How does a small protein grip a surface where positively charged side chains lie among aromatic rings and stretches of backbone? Polar groups need partners when they lose their water, while rings need a close fit. That is the problem posed by this site on an MmcQ/YjbR family DNA-binding protein from the Terrabacteria group.

Target: MTYERFRRLCLAQPEAEQVETWGEATFRVRGRIFAIASPEGQSVSLKASLDDQAGLVAMDPKTFSPSAYTGRFGWVRVRLAGLGVELGEKLVRNAWERTAPRRLVGQNARRR

Starting nanobody: EVQLVESGGGLVQAGGSLRLSCVASGIDIEGDIMAWYRQPPGNERDWVATIHETIKVYADSVKGRFTVSRDNAKNTLYLQMNSLEPEDTATYYCWDFDYAIWGQGTLVTVSS

All structures and binding effects here are computed, not measured. Numbering is sequential along each chain, not by an antibody scheme. Replacements are always in the binder, and each mutant is compared with the parent sequence, the best design so far, which changes only where stated.

Q: Phe97, in the binder's CDR3 loop, rests against target Ile36, Thr70 and Trp75. Before I order glycine in place of Phe97, is it predicted to hurt binding?

A: Yes, predicted binding suffers. Glycine only grazes target Ile33, probably leaving empty the space the ring filled.

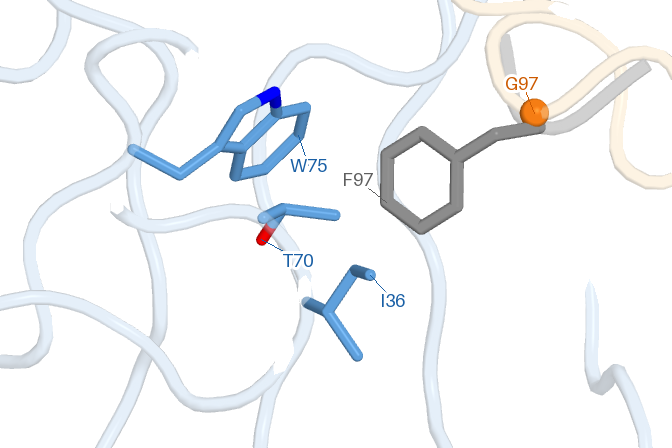
Glycine (orange) in place of Phe97 (gray), with target Ile36, Thr70 and Trp75 (blue). Each close-up shows one of several predicted models, with close polar atoms joined by dashes; the description keeps to bonds found in a majority of the models.

Q: Asp32 in CDR1 forms a salt bridge with target Arg32. Is the mutant with serine in place of Asp32 predicted to bind more tightly than the parent sequence?

A: Yes, more tightly in the model, and serine is kept. It hydrogen-bonds to target Arg32, which also gains a backbone hydrogen bond with binder Glu30 and a salt bridge with binder Asp98. A small neutral partner may free the arginine to engage both loops.

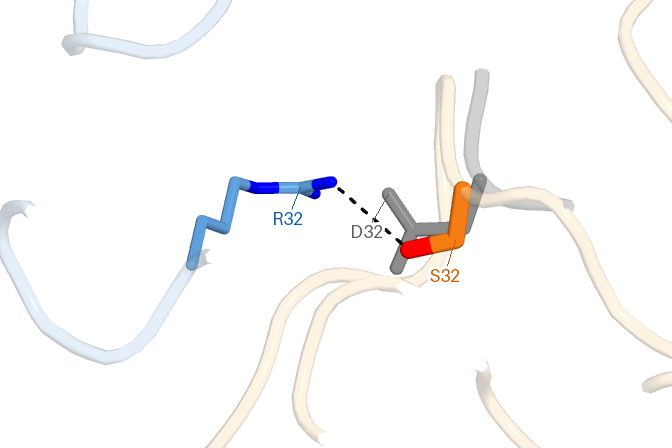
Serine in place of Asp32, with target Arg32.

Q: Gly31 in CDR1 brushes target Arg32 and Lys47, while binder Phe97 meets target Ile36, Thr70 and Trp75. Is threonine in place of Gly31, with histidine in place of Phe97, better, worse or the same?

A: Worse, by prediction. Threonine brushes only Arg32, histidine loses Ile36, and binder Glu30 loses its backbone bond. The more polar ring may fit poorly, but either replacement could be responsible.

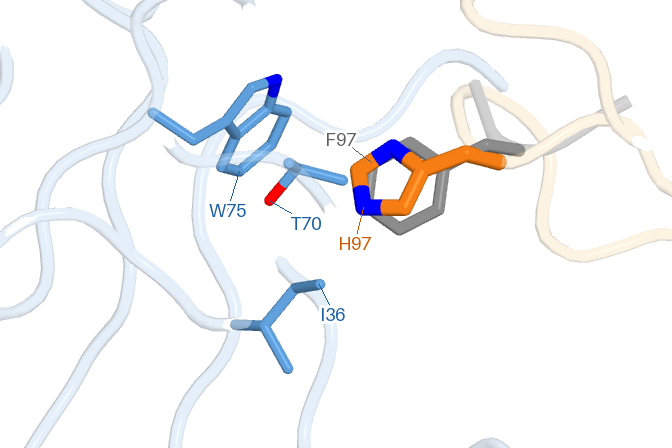
Histidine in place of Phe97, with target Ile36, Thr70 and Trp75.

Q: Trp95 in CDR3 lies against target Trp22. In what direction, if any, would glycine in place of Trp95 move predicted binding?

A: Downward. Glycine makes no lasting contact, suggesting that the meeting of the two large rings matters.

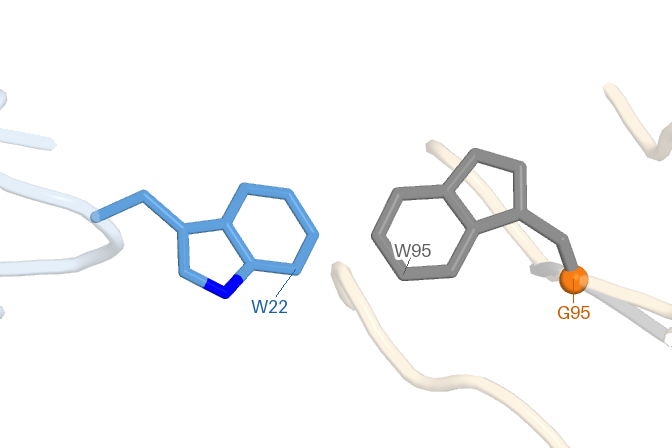
Glycine in place of Trp95, with target Trp22.

Q: Thr50 in CDR2 touches target Phe73, and binder Phe97 touches target Ile36, Thr70 and Trp75. Would tryptophan in place of Thr50, with serine in place of Phe97, hurt predicted binding?

A: No, it is essentially neutral, and the parent sequence stays. Serine merely skims target Ile33 and Thr70, but tryptophan spans target Tyr69, Thr70 and Phe73. One ring's gain may offset the other's loss.

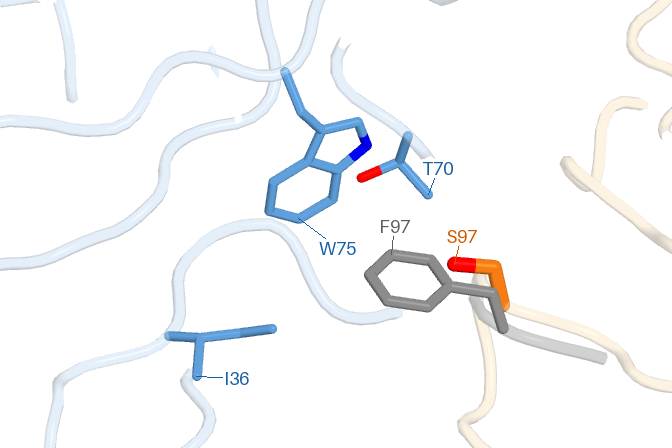
Serine in place of Phe97, with target Ile36, Thr70 and Trp75.

Q: Binder Thr50 touches target Phe73. Tyr99 in CDR3 covers target Gly31 and Arg32, hydrogen-bonds to that arginine, and makes a backbone hydrogen bond to target Arg28. Does asparagine in place of Thr50, with phenylalanine in place of Tyr99, tighten modelled binding?

A: Yes, it tightens, and both replacements carry forward. Asparagine still meets Phe73, as binder Val57 now does too. Phenylalanine keeps everything but the hydrogen bond to Arg32, so the hydroxyl seems dispensable. Neither replacement can be credited alone.

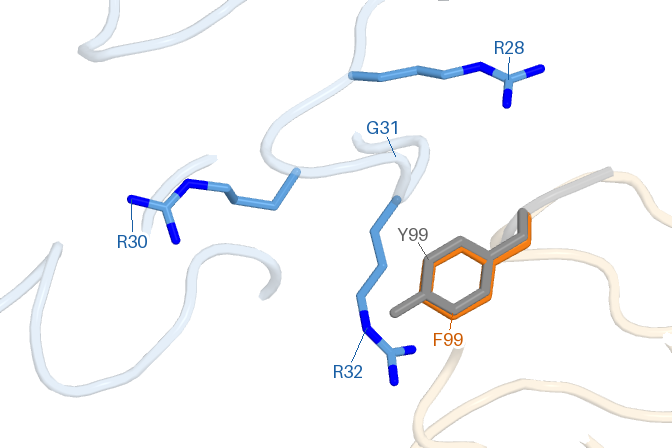
Phenylalanine in place of Tyr99, with target Arg28, Arg30, Gly31 and Arg32.

Q: Binder Phe99 now contacts target Arg28, Gly31 and Arg32. Is histidine in place of Phe99 better, worse or the same for predicted binding?

A: Worse. Those contacts persist, and binder Trp102 even reaches target Trp22, so the contacts do not explain the loss.

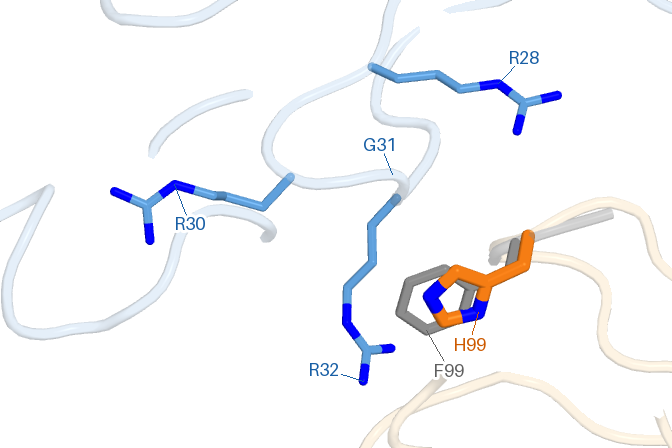
Histidine in place of Phe99, with target Arg28, Arg30, Gly31 and Arg32.

Q: His52 in CDR2 leans on target Phe73. Which way, if any, would tyrosine in place of His52 move computed binding?

A: Upward, and tyrosine joins the parent sequence. Its partner is still Phe73. The larger ring may cover it better, though no new contact appears.

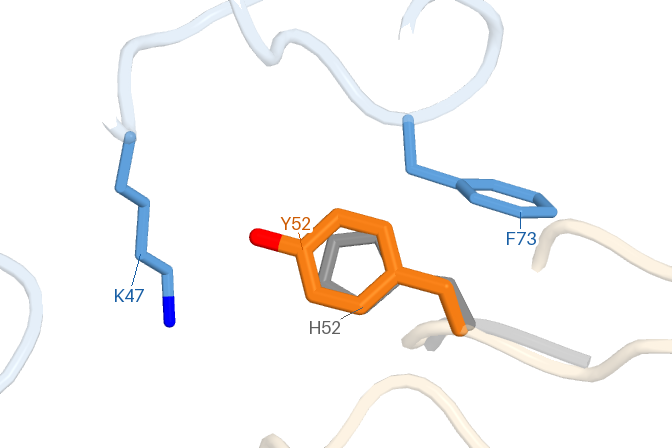
Tyrosine in place of His52, with target Lys47 and Phe73.

Q: Binder Ser32 hydrogen-bonds to target Arg32, and binder Tyr52 meets target Phe73. Before I order alanine in place of Ser32 with phenylalanine in place of Tyr52, do they hurt predicted binding?

A: Yes, it suffers greatly. Phenylalanine keeps Phe73, but alanine hardly reaches Arg32. Binder Trp95 loses target Trp22, and binder Phe97 loses target Ile36 and Trp75. New polar links, including salt bridges from binder Glu53 to target Arg98 and binder Asp96 to target Arg32, do not compensate. Removing both hydroxyls seems to shift the interface.

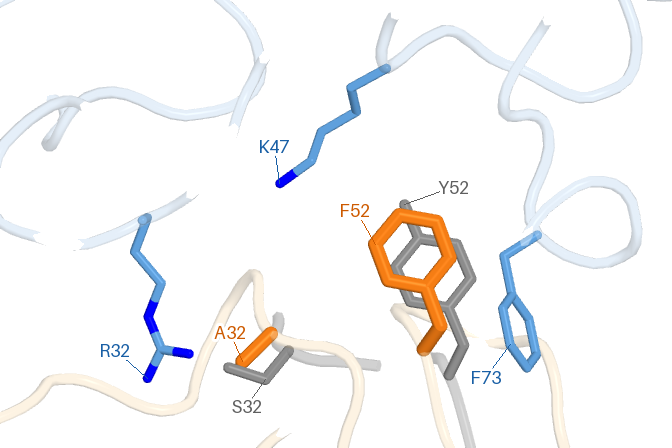
Alanine in place of Ser32 and phenylalanine in place of Tyr52, with target Arg32, Lys47 and Phe73.

Q: Binder Ser32 bonds to target Arg32, and binder Asn50 touches target Phe73. With glutamate in place of Ser32 and aspartate in place of Asn50, is the mutant expected to bind more tightly?

A: No, far less tightly in the model. Glutamate forms a salt bridge with target Arg32 and aspartate with target Arg72, but binder Asp98 loses its bridge to Arg32. The acids may compete for that arginine or be costly to strip of water.

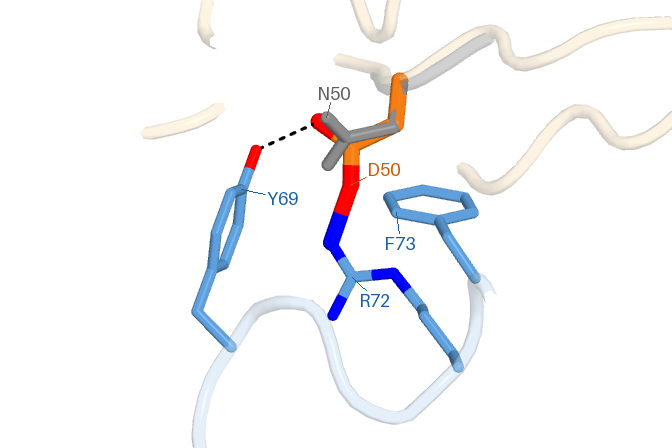
Aspartate in place of Asn50, with target Tyr69, Arg72 and Phe73.

Q: Ile55 in CDR2 sits against target Phe73. Is tyrosine in place of Ile55 better, worse or the same for modelled binding?

A: Worse. Tyrosine also touches Phe73, so the contacts offer no clear reason.

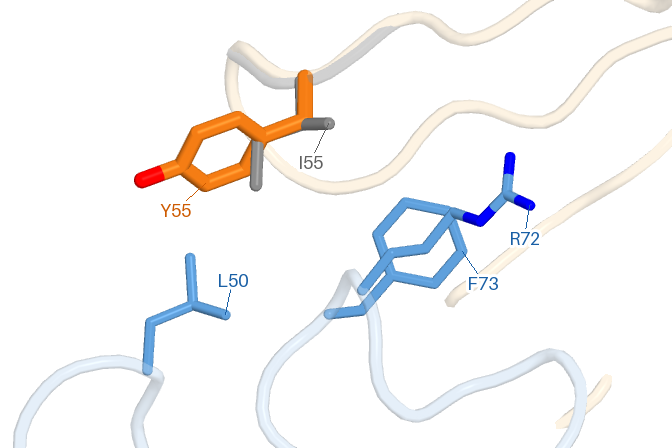
Tyrosine in place of Ile55, with target Leu50, Arg72 and Phe73.

Q: Binder Phe97 nestles among target Ile36, Thr70 and Trp75. In what direction, if any, would isoleucine in place of Phe97 move predicted binding?

A: Sharply downward. Isoleucine retains only Thr70, and binder Ile55 loses target Phe73. Being hydrophobic is apparently not enough without the ring's reach and flat shape.

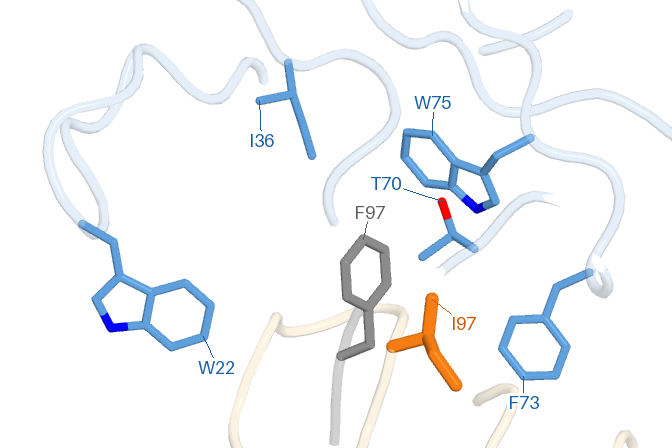
Isoleucine in place of Phe97, with target Trp22, Ile36, Thr70, Phe73 and Trp75.

Q: Binder Tyr52 and Ile55 both press on target Phe73. Would histidine in place of Tyr52, with arginine in place of Ile55, hurt computed binding?

A: Yes, it suffers. Both still touch Phe73. Undoing the earlier tyrosine gain probably contributes, leaving arginine's effect unknown.

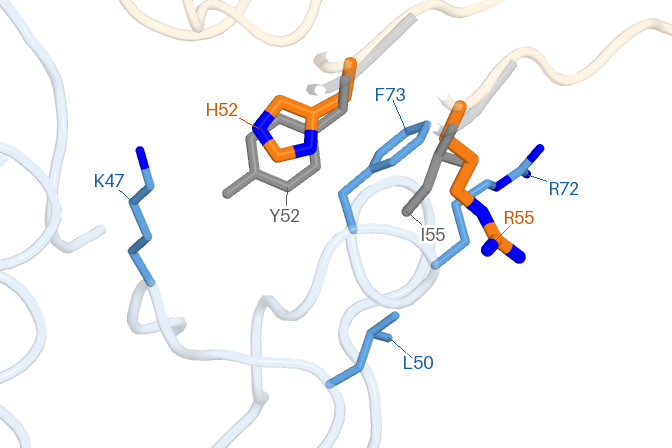
Histidine in place of Tyr52 and arginine in place of Ile55, with target Lys47, Leu50, Arg72 and Phe73.

Q: Binder Tyr52 lies against target Phe73. Is the mutant with arginine in place of Tyr52 predicted to bind more tightly?

A: No, much less tightly by prediction. Arginine touches Phe73 and hydrogen-bonds to its backbone, but brings positive charge near target Lys47. Repulsion likely outweighs the new bond.

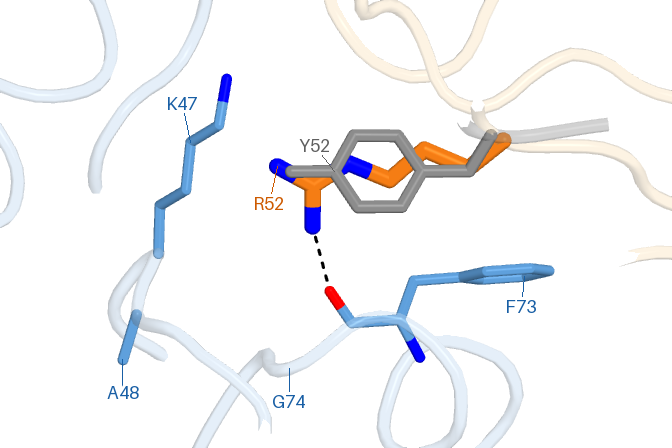
Arginine in place of Tyr52, with target Lys47, Ala48, Phe73 and Gly74.

Q: Asp28 in CDR1 makes a backbone hydrogen bond to target Arg32. Is glutamate in place of Asp28 better, worse or the same for predicted binding?

A: About the same, so aspartate stays. The bond survives, presumably because a backbone contact depends little on side-chain length.

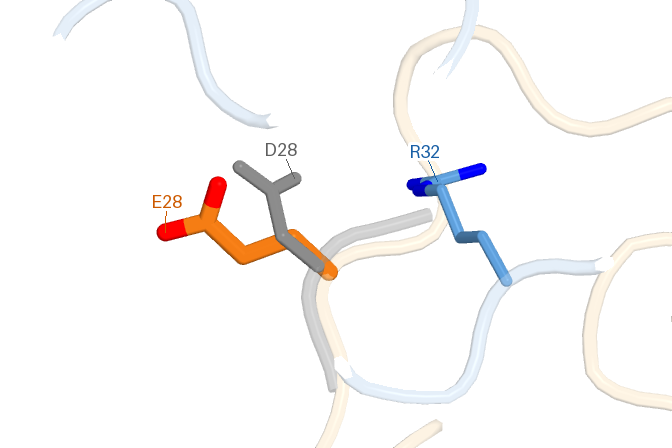
Glutamate in place of Asp28, with target Arg32.

Q: Binder Tyr52 meets target Phe73, and Ala100 in CDR3 meets target Trp22. Which way, if any, would threonine in place of Tyr52, with valine in place of Ala100, move expected binding?

A: Steeply downward. The mutant cannot be placed reliably on the target, so its contacts are unknown. The lost ring or crowding near Trp22 could be responsible.

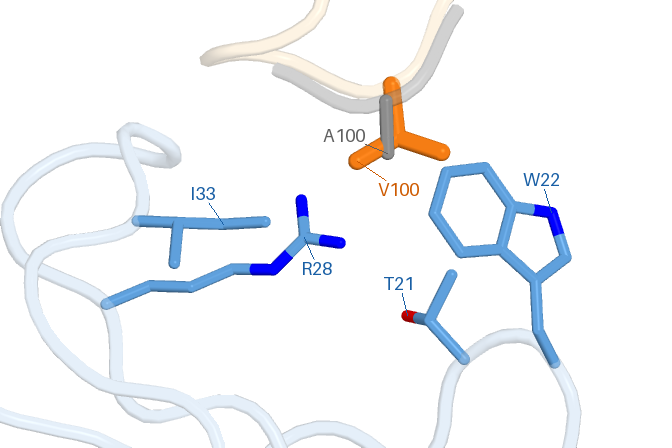
Valine in place of Ala100, with target Thr21, Trp22, Arg28 and Ile33.

Q: Ile33 in CDR1 touches target Thr70 and Phe73. Asp98 in CDR3 forms salt bridges with target Arg32 and Lys47 and pairs backbone to backbone with target Ile33. Before I order phenylalanine in place of Ile33 with tyrosine in place of Asp98, do they hurt predicted binding?

A: Yes, severely. No trustworthy arrangement of the complex emerges. Lost charge pairing and added bulk are both plausible causes.

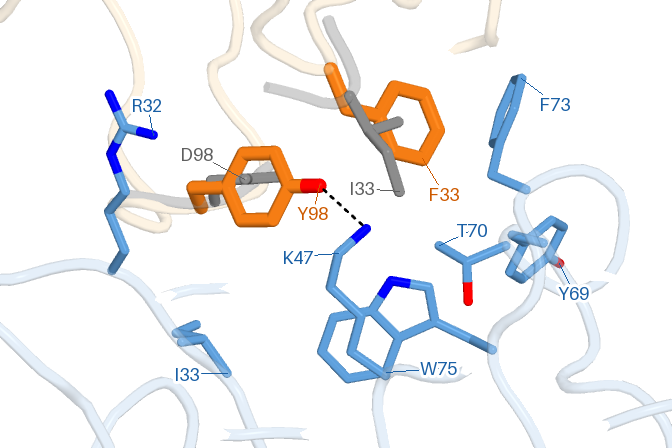
Phenylalanine in place of binder Ile33 and tyrosine in place of Asp98, with target residues including Arg32, Lys47, Thr70 and Phe73.

Q: Binder Ile55 touches target Phe73, while binder Asp98 engages target Arg32, Ile33 and Lys47. Does aspartate in place of Ile55, with valine in place of Asp98, tighten modelled binding?

A: No, it weakens greatly, and the binder's position is again uncertain. Both mutants lacking Asp98 fare badly, hinting that its charge matters, but neither isolates it, and an acid beside Phe73 could also be costly.

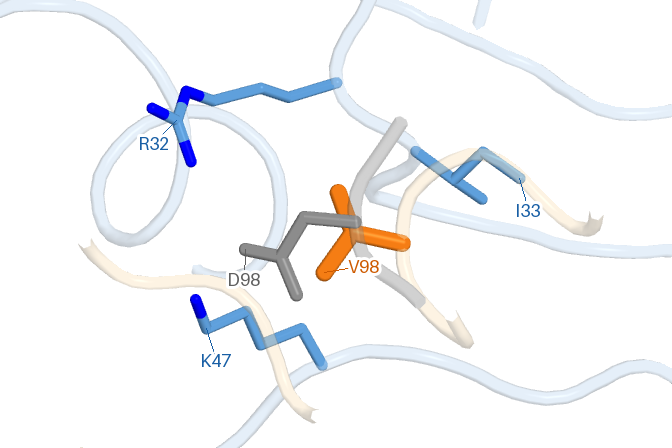
Valine in place of Asp98, with target Arg32, Ile33 and Lys47.

The best design overall carries Ser32, Asn50, Tyr52 and Phe99. It is predicted to bind far better than the starting nanobody, with a confidently modelled interface.

Final sequence: EVQLVESGGGLVQAGGSLRLSCVASGIDIEGSIMAWYRQPPGNERDWVANIYETIKVYADSVKGRFTVSRDNAKNTLYLQMNSLEPEDTATYYCWDFDFAIWGQGTLVTVSS

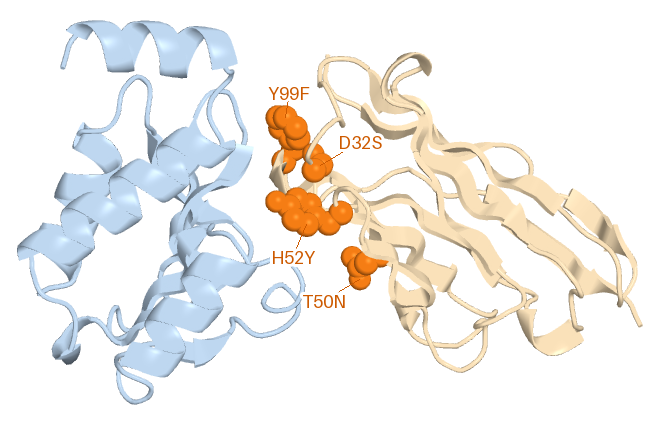
The final complex, with the target pale blue, the binder pale orange and the side chains that differ from the start as orange spheres.

The predictions favor a binder that surrounds target Phe73 with uncharged side chains: Ile33, Asn50, Ile55, Val57 and notably Tyr52. In CDR3 they favor aromatic rings, with Trp95 against target Trp22, Phe97 reaching target Ile36 and Trp75, and phenylalanine rather than histidine at 99. For the target's Arg32 and Lys47, they favor keeping binder Asp98, supported by a small, neutral hydrogen-bonding residue at binder position 32.

They argue against shrinking binder residues 95 or 97 without compensation, placing positive charge at 52, or putting tyrosine at 55. They also disfavor adding acids at 32 and 50 together, even though each finds an arginine on the target.